Antibody Fv substitutions against Enterocin A Immunity

The target is Enterocin A Immunity from Ligilactobacillus: MSDKQELVLALERFDKACQNDYVNDTVNKTAVSLKKNENAAQEAKWAYQRLNQTMLAEHLKLDDEAKTALATIKKIAESDGALGGLNTFNATNVW

The starting Fv has sequentially numbered heavy (H:) and light (L:) chains: VH: EVQLVQSGAEVKKPGESLKISCKGSGYTDPLTSIGWVRQMPGKGLEWMGIIRLEYSLPRYSPSFQGQVTISADKSITTAYLQWSSLKASDTAMYYCARYNLLSTDDDSLLWGQGTLVTVSS VL: DIVMTQTPLSSPVTLGQPASISCRSSQSSLYDDADETFSWLQQRPGQPPRLLIYEASNRASGVPDRFSGSGAGTDFTLKISRVEAEDVGVYYCMQSLLSPWTFGGGTKVEIK

Folding the sequences together gives this model.
Amino acid sequence: MSDKQELVLALERFDKACQNDYVNDTVNKTAVSLKKNENAAQEAKWAYQRLNQTMLAEHLKLDDEAKTALATIKKIAESDGALGGLNTFNATNVW
Amino acid sequence: EVQLVQSGAEVKKPGESLKISCKGSGYTDPLTSIGWVRQMPGKGLEWMGIIRLEYSLPRYSPSFQGQVTISADKSITTAYLQWSSLKASDTAMYYCARYNLLSTDDDSLLWGQGTLVTVSS
Amino acid sequence: DIVMTQTPLSSPVTLGQPASISCRSSQSSLYDDADETFSWLQQRPGQPPRLLIYEASNRASGVPDRFSGSGAGTDFTLKISRVEAEDVGVYYCMQSLLSPWTFGGGTKVEIK
Repeated sequence: MSDKQELVLALERFDKACQNDYVNDTVNKTAVSLKKNENAAQEAKWAYQRLNQTMLAEHLKLDDEAKTALATIKKIAESDGALGGLNTFNATNVW
Repeated sequence: EVQLVQSGAEVKKPGESLKISCKGSGYTDPLTSIGWVRQMPGKGLEWMGIIRLEYSLPRYSPSFQGQVTISADKSITTAYLQWSSLKASDTAMYYCARYNLLSTDDDSLLWGQGTLVTVSS
Repeated sequence: DIVMTQTPLSSPVTLGQPASISCRSSQSSLYDDADETFSWLQQRPGQPPRLLIYEASNRASGVPDRFSGSGAGTDFTLKISRVEAEDVGVYYCMQSLLSPWTFGGGTKVEIK
């Protein structure tokens, strides 16, 4: 399973667990962006940041399924370096 | 050739229940969804809702929330649209559509043949 | 919800002449990839809708090259370079990025 495929499945799992419209928006936007971008780690970094912003704004409380899915998204986001680069990808994207 | 096959036309009375079906293939692909569309006589297309078969997670258009139930049976690759109590205003053609958000070709959106529902006393 | 506004509502066209259909979405500057989930549908009389153009500009299989789609952001256009008798029907734009998916109101193309 490619990192893109794994990311898509983790995003769907998170979406199902949260059942929140803004999470769904982020999942759909990330999936569409993945059609044009082969860099799954980069897409996961952007998705992870957006999902954290959404969780804060929506006051979401994550169940175990959501936590597991988010951990997978984070793992993919960090797959191009263990600790490197993530803070440089915390750019404020307003979509 | 991939096709969505809908159940046959229905003639019903107000107050009766109804469940119509949409069977197809390729439903197990990631981000594959089945949507239901209403077309009232002589009118345009209205999106009723969508379900992701992998998780049986329906999402409804606000106009249809609480009016119908969308469900699926993944084991037979079938989605359903269901009314607990039909009204005459439910008379319409109902289409299902399969959508894959990740698809980069012309099978990203496929349509069923339609199911005509007529509700009259 | 994203509102899709189609013009014209009716496009009577002389056989062999061009037709042009416009669709404007209410939100697209917030979604840089709106063209990736923008489609044109054709519904011939008495038939289900069919996919005509996907990703704003790509013709579906079996669609003649007299059909072309263009646009990005909030403004999209479907053109038929030379209308033929089999092109009679209603054309819908559609967005499928956000739930609920929404359609334009339709444009009826007919031979005058």

All structures and binding outcomes here come from prediction, and none has been measured.

What does H:R52S do to the starting design?

Prediction: Binding is expected to weaken. In CDR-H2, H:R52 only grazes target E12 and N28, yet with serine the Fv cannot be placed reliably. The arginine's reach or positive charge may matter more than those light contacts suggest. The starting design remains the incumbent.

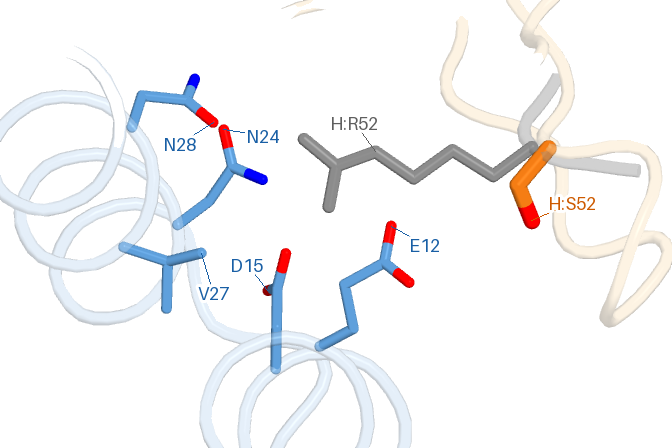
H:R52S is overlaid on the earlier pose, with the old side chain gray, the new one orange, and target residues including E12, D15 and N28 blue. These views use one predicted model apiece and draw its polar contacts as dashes; the discussion ignores those that don't recur across predictions.

How does H:P30T in CDR-H1 fare?

Prediction: The substitution is predicted to be tolerated. Proline just brushes target L9, whereas threonine rests against V8, L9 and E12. The added contact brings no clear benefit, and the incumbent stays.

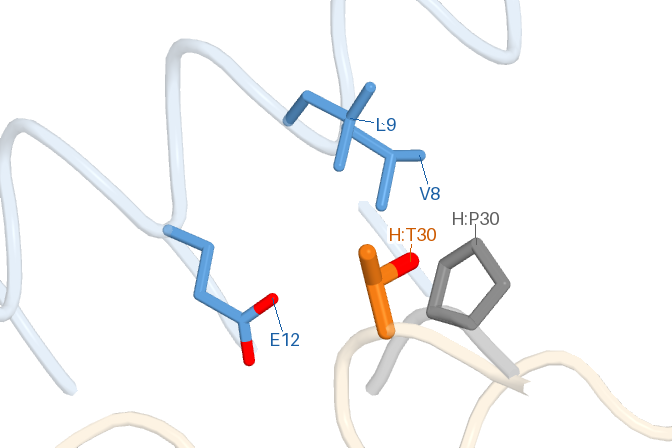
H:P30T is shown beside target V8, L9 and E12.

What happens when H:P58I is paired with L:E36A?

Prediction: Predicted binding is stronger, and this mutant becomes the incumbent. In CDR-L1, L:E36 lies against target V32, forms a salt bridge with K36 and has a backbone hydrogen bond with K35; alanine only skims V32 and K35. Neither residue at H:58 in CDR-H2 touches the target steadily, but nearby H:E54 now meets target L9, while H:Y55 gains contact with R13 and a backbone hydrogen bond with K16. A better seated CDR-H2 may outweigh the light-chain losses, though neither substitution can be credited alone.

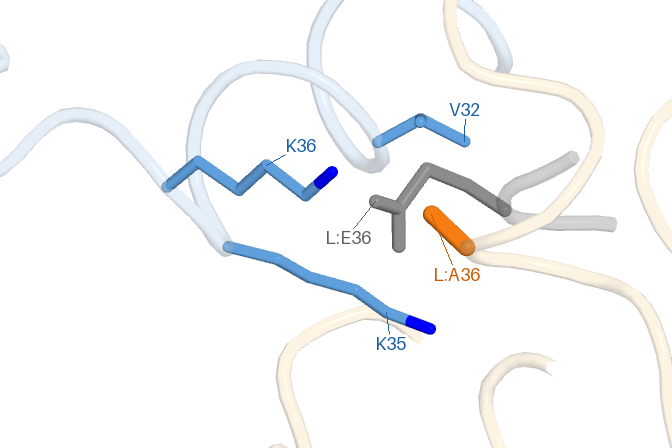
L:E36A appears with target V32, K35 and K36.

What is the effect of H:Y55Q in CDR-H2?

Prediction: It is predicted to weaken binding and is not kept. Tyrosine lies across target L9, E12 and R13, with a backbone hydrogen bond to K16, while glutamine makes only faint contact with L9 and K16. H:P30, H:S56 and H:L57 also lose contacts, suggesting that the flexible amide supports this region less well than the ring.

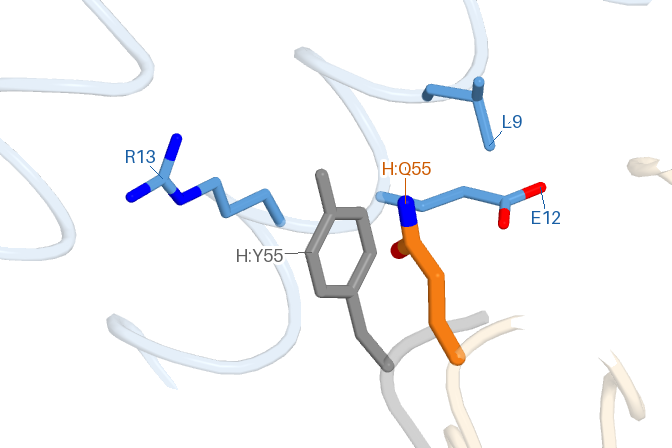
H:Y55Q is drawn with target L9, E12 and R13.

How does a mutant with H:S33Q and H:Y55T compare?

Prediction: Predicted binding is about the same, so the incumbent stands. Threonine keeps the contact with target E12 and the backbone bond to K16, but gives up L9 and R13. In CDR-H1, H:Q33 brushes target N28, where serine had no steady partner, and H:L31 trades Q5 and L9 for E12 and A31. The ring thus seems dispensable in this pairing, although the substitutions may offset each other.

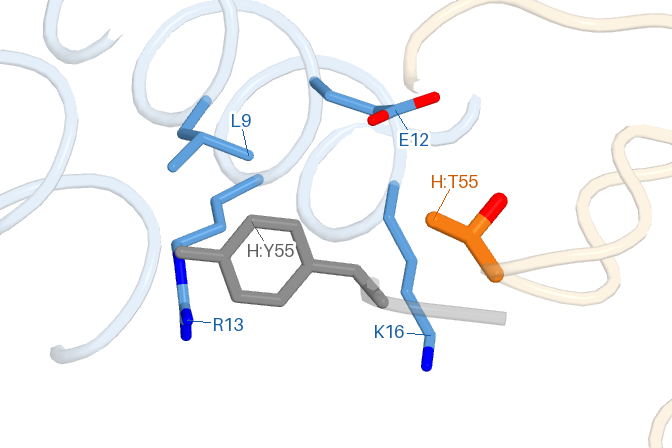
H:Y55T is shown near target L9, E12, R13 and K16.

What comes of combining H:T104D and L:S99N?

Prediction: The pair is predicted to be tolerated, but is not carried forward. In CDR-H3, aspartate loses the threonine's contact with target K35 and forms no salt bridge despite the opposite charges. In CDR-L3, serine lightly touches target N24 and N28, and asparagine only N24. Neither original side chain appears essential.

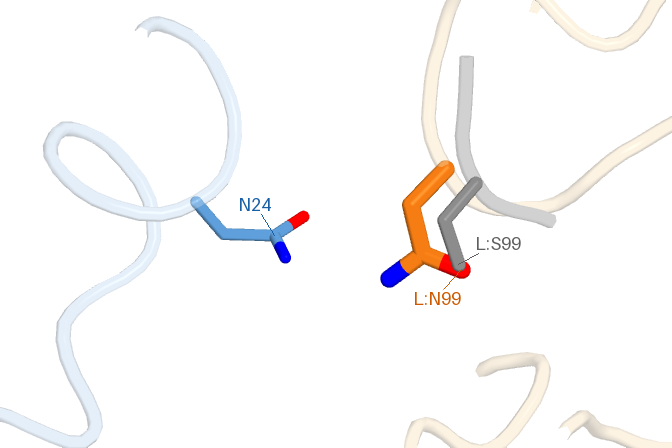
L:S99N appears beside target N24.

And H:S56E together with L:L97Y?

Prediction: Little changes in predicted binding, and the incumbent is retained. H:56 in CDR-H2 keeps its backbone hydrogen bond with target K16, which need not depend on the side chain. In CDR-L3, tyrosine leans on target V32 as leucine does. A new salt bridge between L:D35 and target K36 yields no evident net gain.

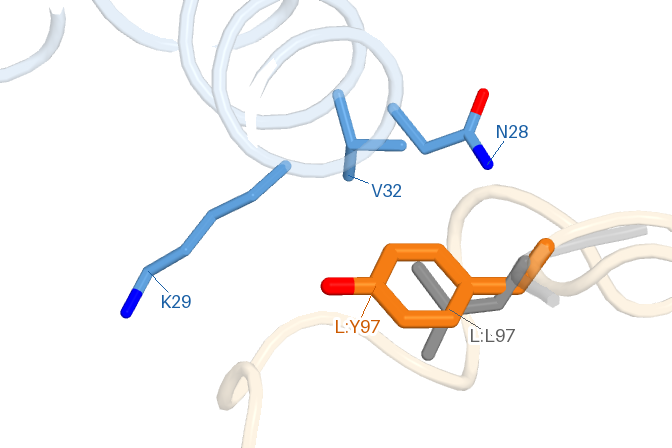
L:L97Y is drawn with target N28, K29 and V32.

What does H:L57E do in CDR-H2?

Prediction: Predicted binding is far stronger, making this mutant the incumbent. Like leucine, glutamate sits against target D15 and K16. A carboxylate may suit the lysine and this polar surface better, but it also approaches the like charge of D15. Meanwhile, H:Y55 loses its backbone bond to target K16, H:P30 leaves L9 and H:L102 leaves Q5. The contacts do not explain so large a gain.

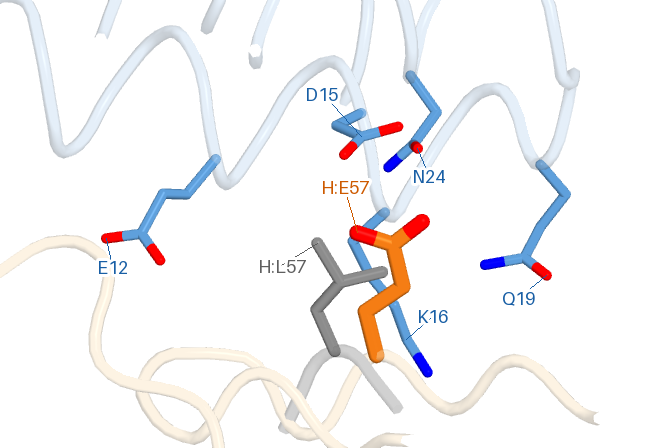
H:L57E is shown among target E12, D15, K16, Q19 and N24.

How does the incumbent respond to H:R52N?

Prediction: The substitution is predicted to be severely damaging and is dropped. H:R52 now lies against target E12, forms a salt bridge with D15 and hydrogen-bonds to N28. Asparagine, shorter and uncharged, probably cannot span these partners, and no dependable binding arrangement emerges.

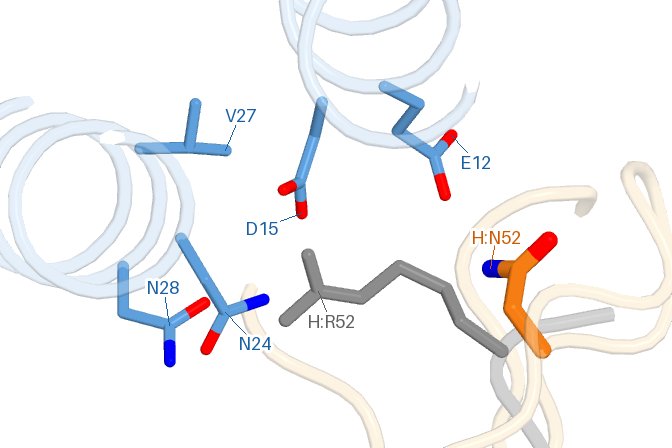
H:R52N is superimposed on the earlier pose near target E12, D15 and N28.

What follows from H:Y55A with H:S103D?

Prediction: Together they are predicted to weaken binding greatly, and neither is kept. Alanine retains the tyrosine's contact with target E12 but loses R13 and K16. In CDR-H3, H:103 only grazes target K35 as either residue, while L:E55 loses its salt bridge to that lysine. New contacts from H:E54 to target R13 and from H:L102 to Q5 apparently do not compensate. The lost ring, the added charge or both could be responsible.

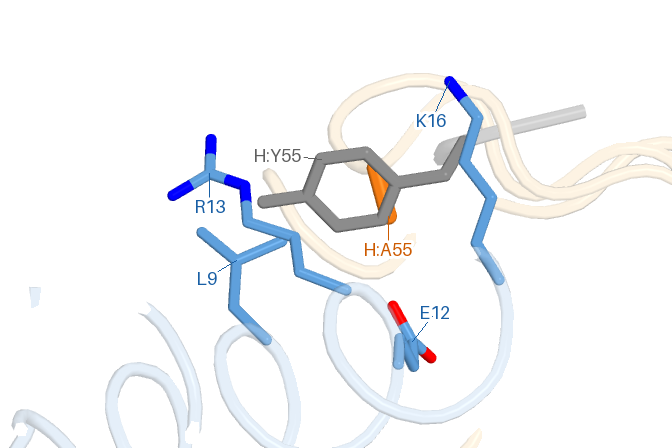
H:Y55A appears with target L9, E12, R13 and K16.

How does H:L101F in CDR-H3 compare?

Prediction: It is predicted to be advantageous and joins the incumbent. Leucine contacts target N28 and A31; phenylalanine covers A31, V32 and K35 and adds a backbone hydrogen bond with K35. The broader ring plausibly suits this helical patch of small nonpolar groups and lysine methylenes. L:E55 loses its salt bridge to target K35, but H:I58 gains a backbone bond with K16, H:L102 meets Q5 and L:L30 reaches K29.

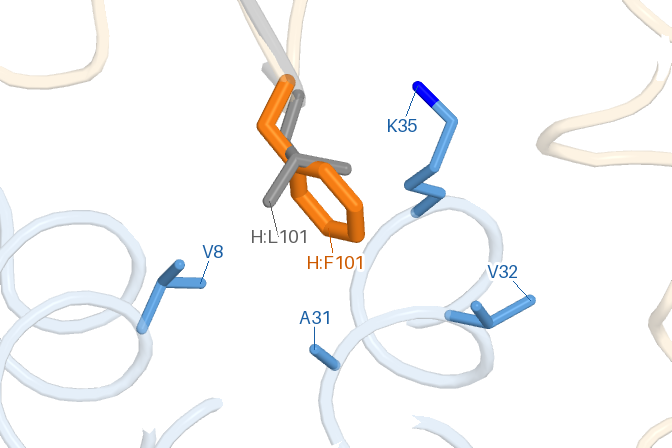
H:L101F is shown by target V8, A31, V32 and K35, with the old binder laid onto the new pose.

What does H:R52S do in this background?

Prediction: Predicted binding is far weaker, so arginine stays. Here it rests on target L9 and E12 and forms a salt bridge with E12. Serine again leaves the complex without a reliable placement, consistent with a need for a long, positive side chain by this acidic patch.

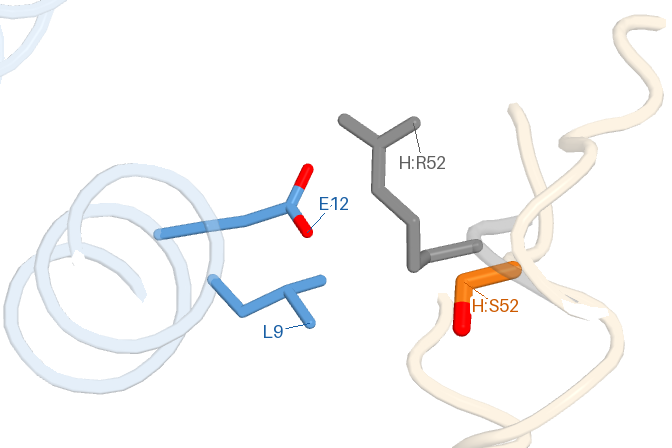
H:R52S is overlaid on the earlier pose beside target L9 and E12.

What is the result of L:T37V in CDR-L1?

Prediction: This substitution is predicted to strengthen binding, and the mutant takes over as incumbent. Both residues contact target V32 and K35. Replacing a hydroxyl with a methyl preserves the branched shape and probably suits the nonpolar contact better. Nearby, L:L30 gains contact with target V32, and L:D32 a backbone hydrogen bond with K36.

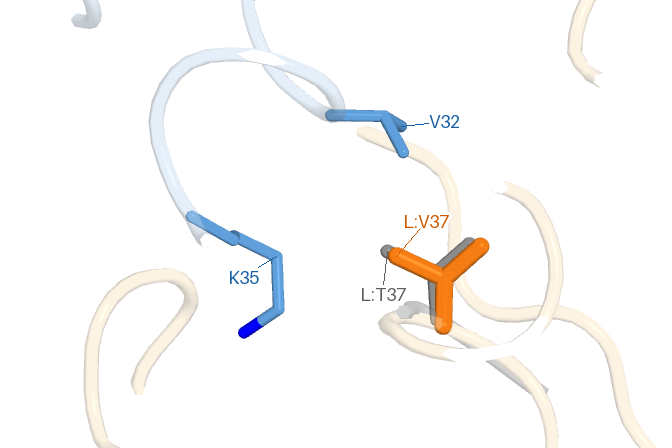
L:T37V is drawn next to target V32 and K35.

How does L:D32T in the same loop fare?

Prediction: Predicted binding is essentially unchanged, and aspartate is retained. The hydrogen bond with target K36 survives, and L:L98 picks up a contact with target E12. Because that bond involves the backbone, the aspartate's charge may contribute little.

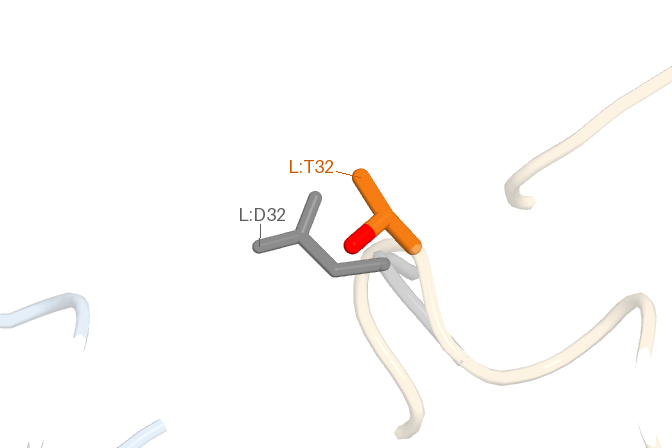
L:D32T is shown with no target residue close enough to draw.

What happens with H:L102R in CDR-H3?

Prediction: It is predicted to be highly damaging, and the incumbent holds. Leucine nestles among target K4, Q5, V8, L34 and K35, whereas the mutant has no trustworthy bound model. Arginine probably fits poorly because it brings a long, charged group into a nonpolar site flanked by lysines.

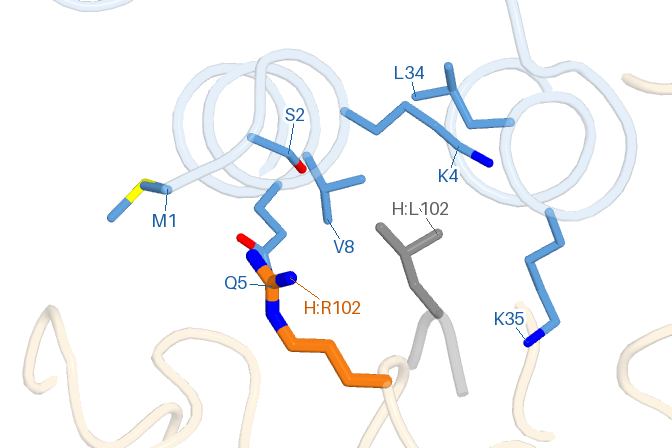
H:L102R is superimposed on the earlier pose near target K4, Q5, V8, L34 and K35.

The best design overall carries H:L57E, H:P58I, H:L101F, L:E36A and L:T37V. Its modelled interface is confident, and its predicted binding is far stronger than that of the starting design.

Its sequence is: VH: EVQLVQSGAEVKKPGESLKISCKGSGYTDPLTSIGWVRQMPGKGLEWMGIIRLEYSEIRYSPSFQGQVTISADKSITTAYLQWSSLKASDTAMYYCARYNFLSTDDDSLLWGQGTLVTVSS VL: DIVMTQTPLSSPVTLGQPASISCRSSQSSLYDDADAVFSWLQQRPGQPPRLLIYEASNRASGVPDRFSGSGAGTDFTLKISRVEAEDVGVYYCMQSLLSPWTFGGGTKVEIK

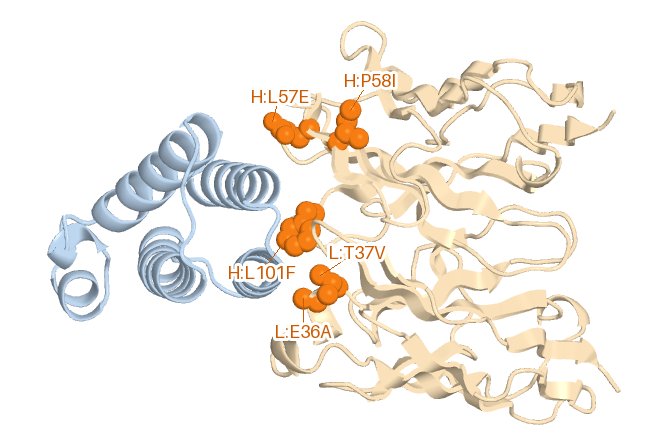
The final complex shows the target in pale blue and the binder in pale orange, with side chains that differ from the start as orange spheres.

The predictions favor a binder that matches charges along target E12, D15 and K16. In the final model, H:R52 pairs with E12, H:R59 with D15 and H:E57 with K16, though H:R59 is never varied. Beside them, H:Y55 covers target L9 and R13. Glutamine there is unfavorable, threonine is tolerated alongside H:S33Q, and alanine fares badly alongside H:S103D.

Around target V8, A31, V32, L34 and the stem of K35, the predictions favor nonpolar side chains: phenylalanine at H:101, leucine at H:102 and valine at L:37. They allow more freedom at H:56 and L:32, which make backbone hydrogen bonds. Above all, they argue against a short, neutral residue at H:52 and against arginine at H:102.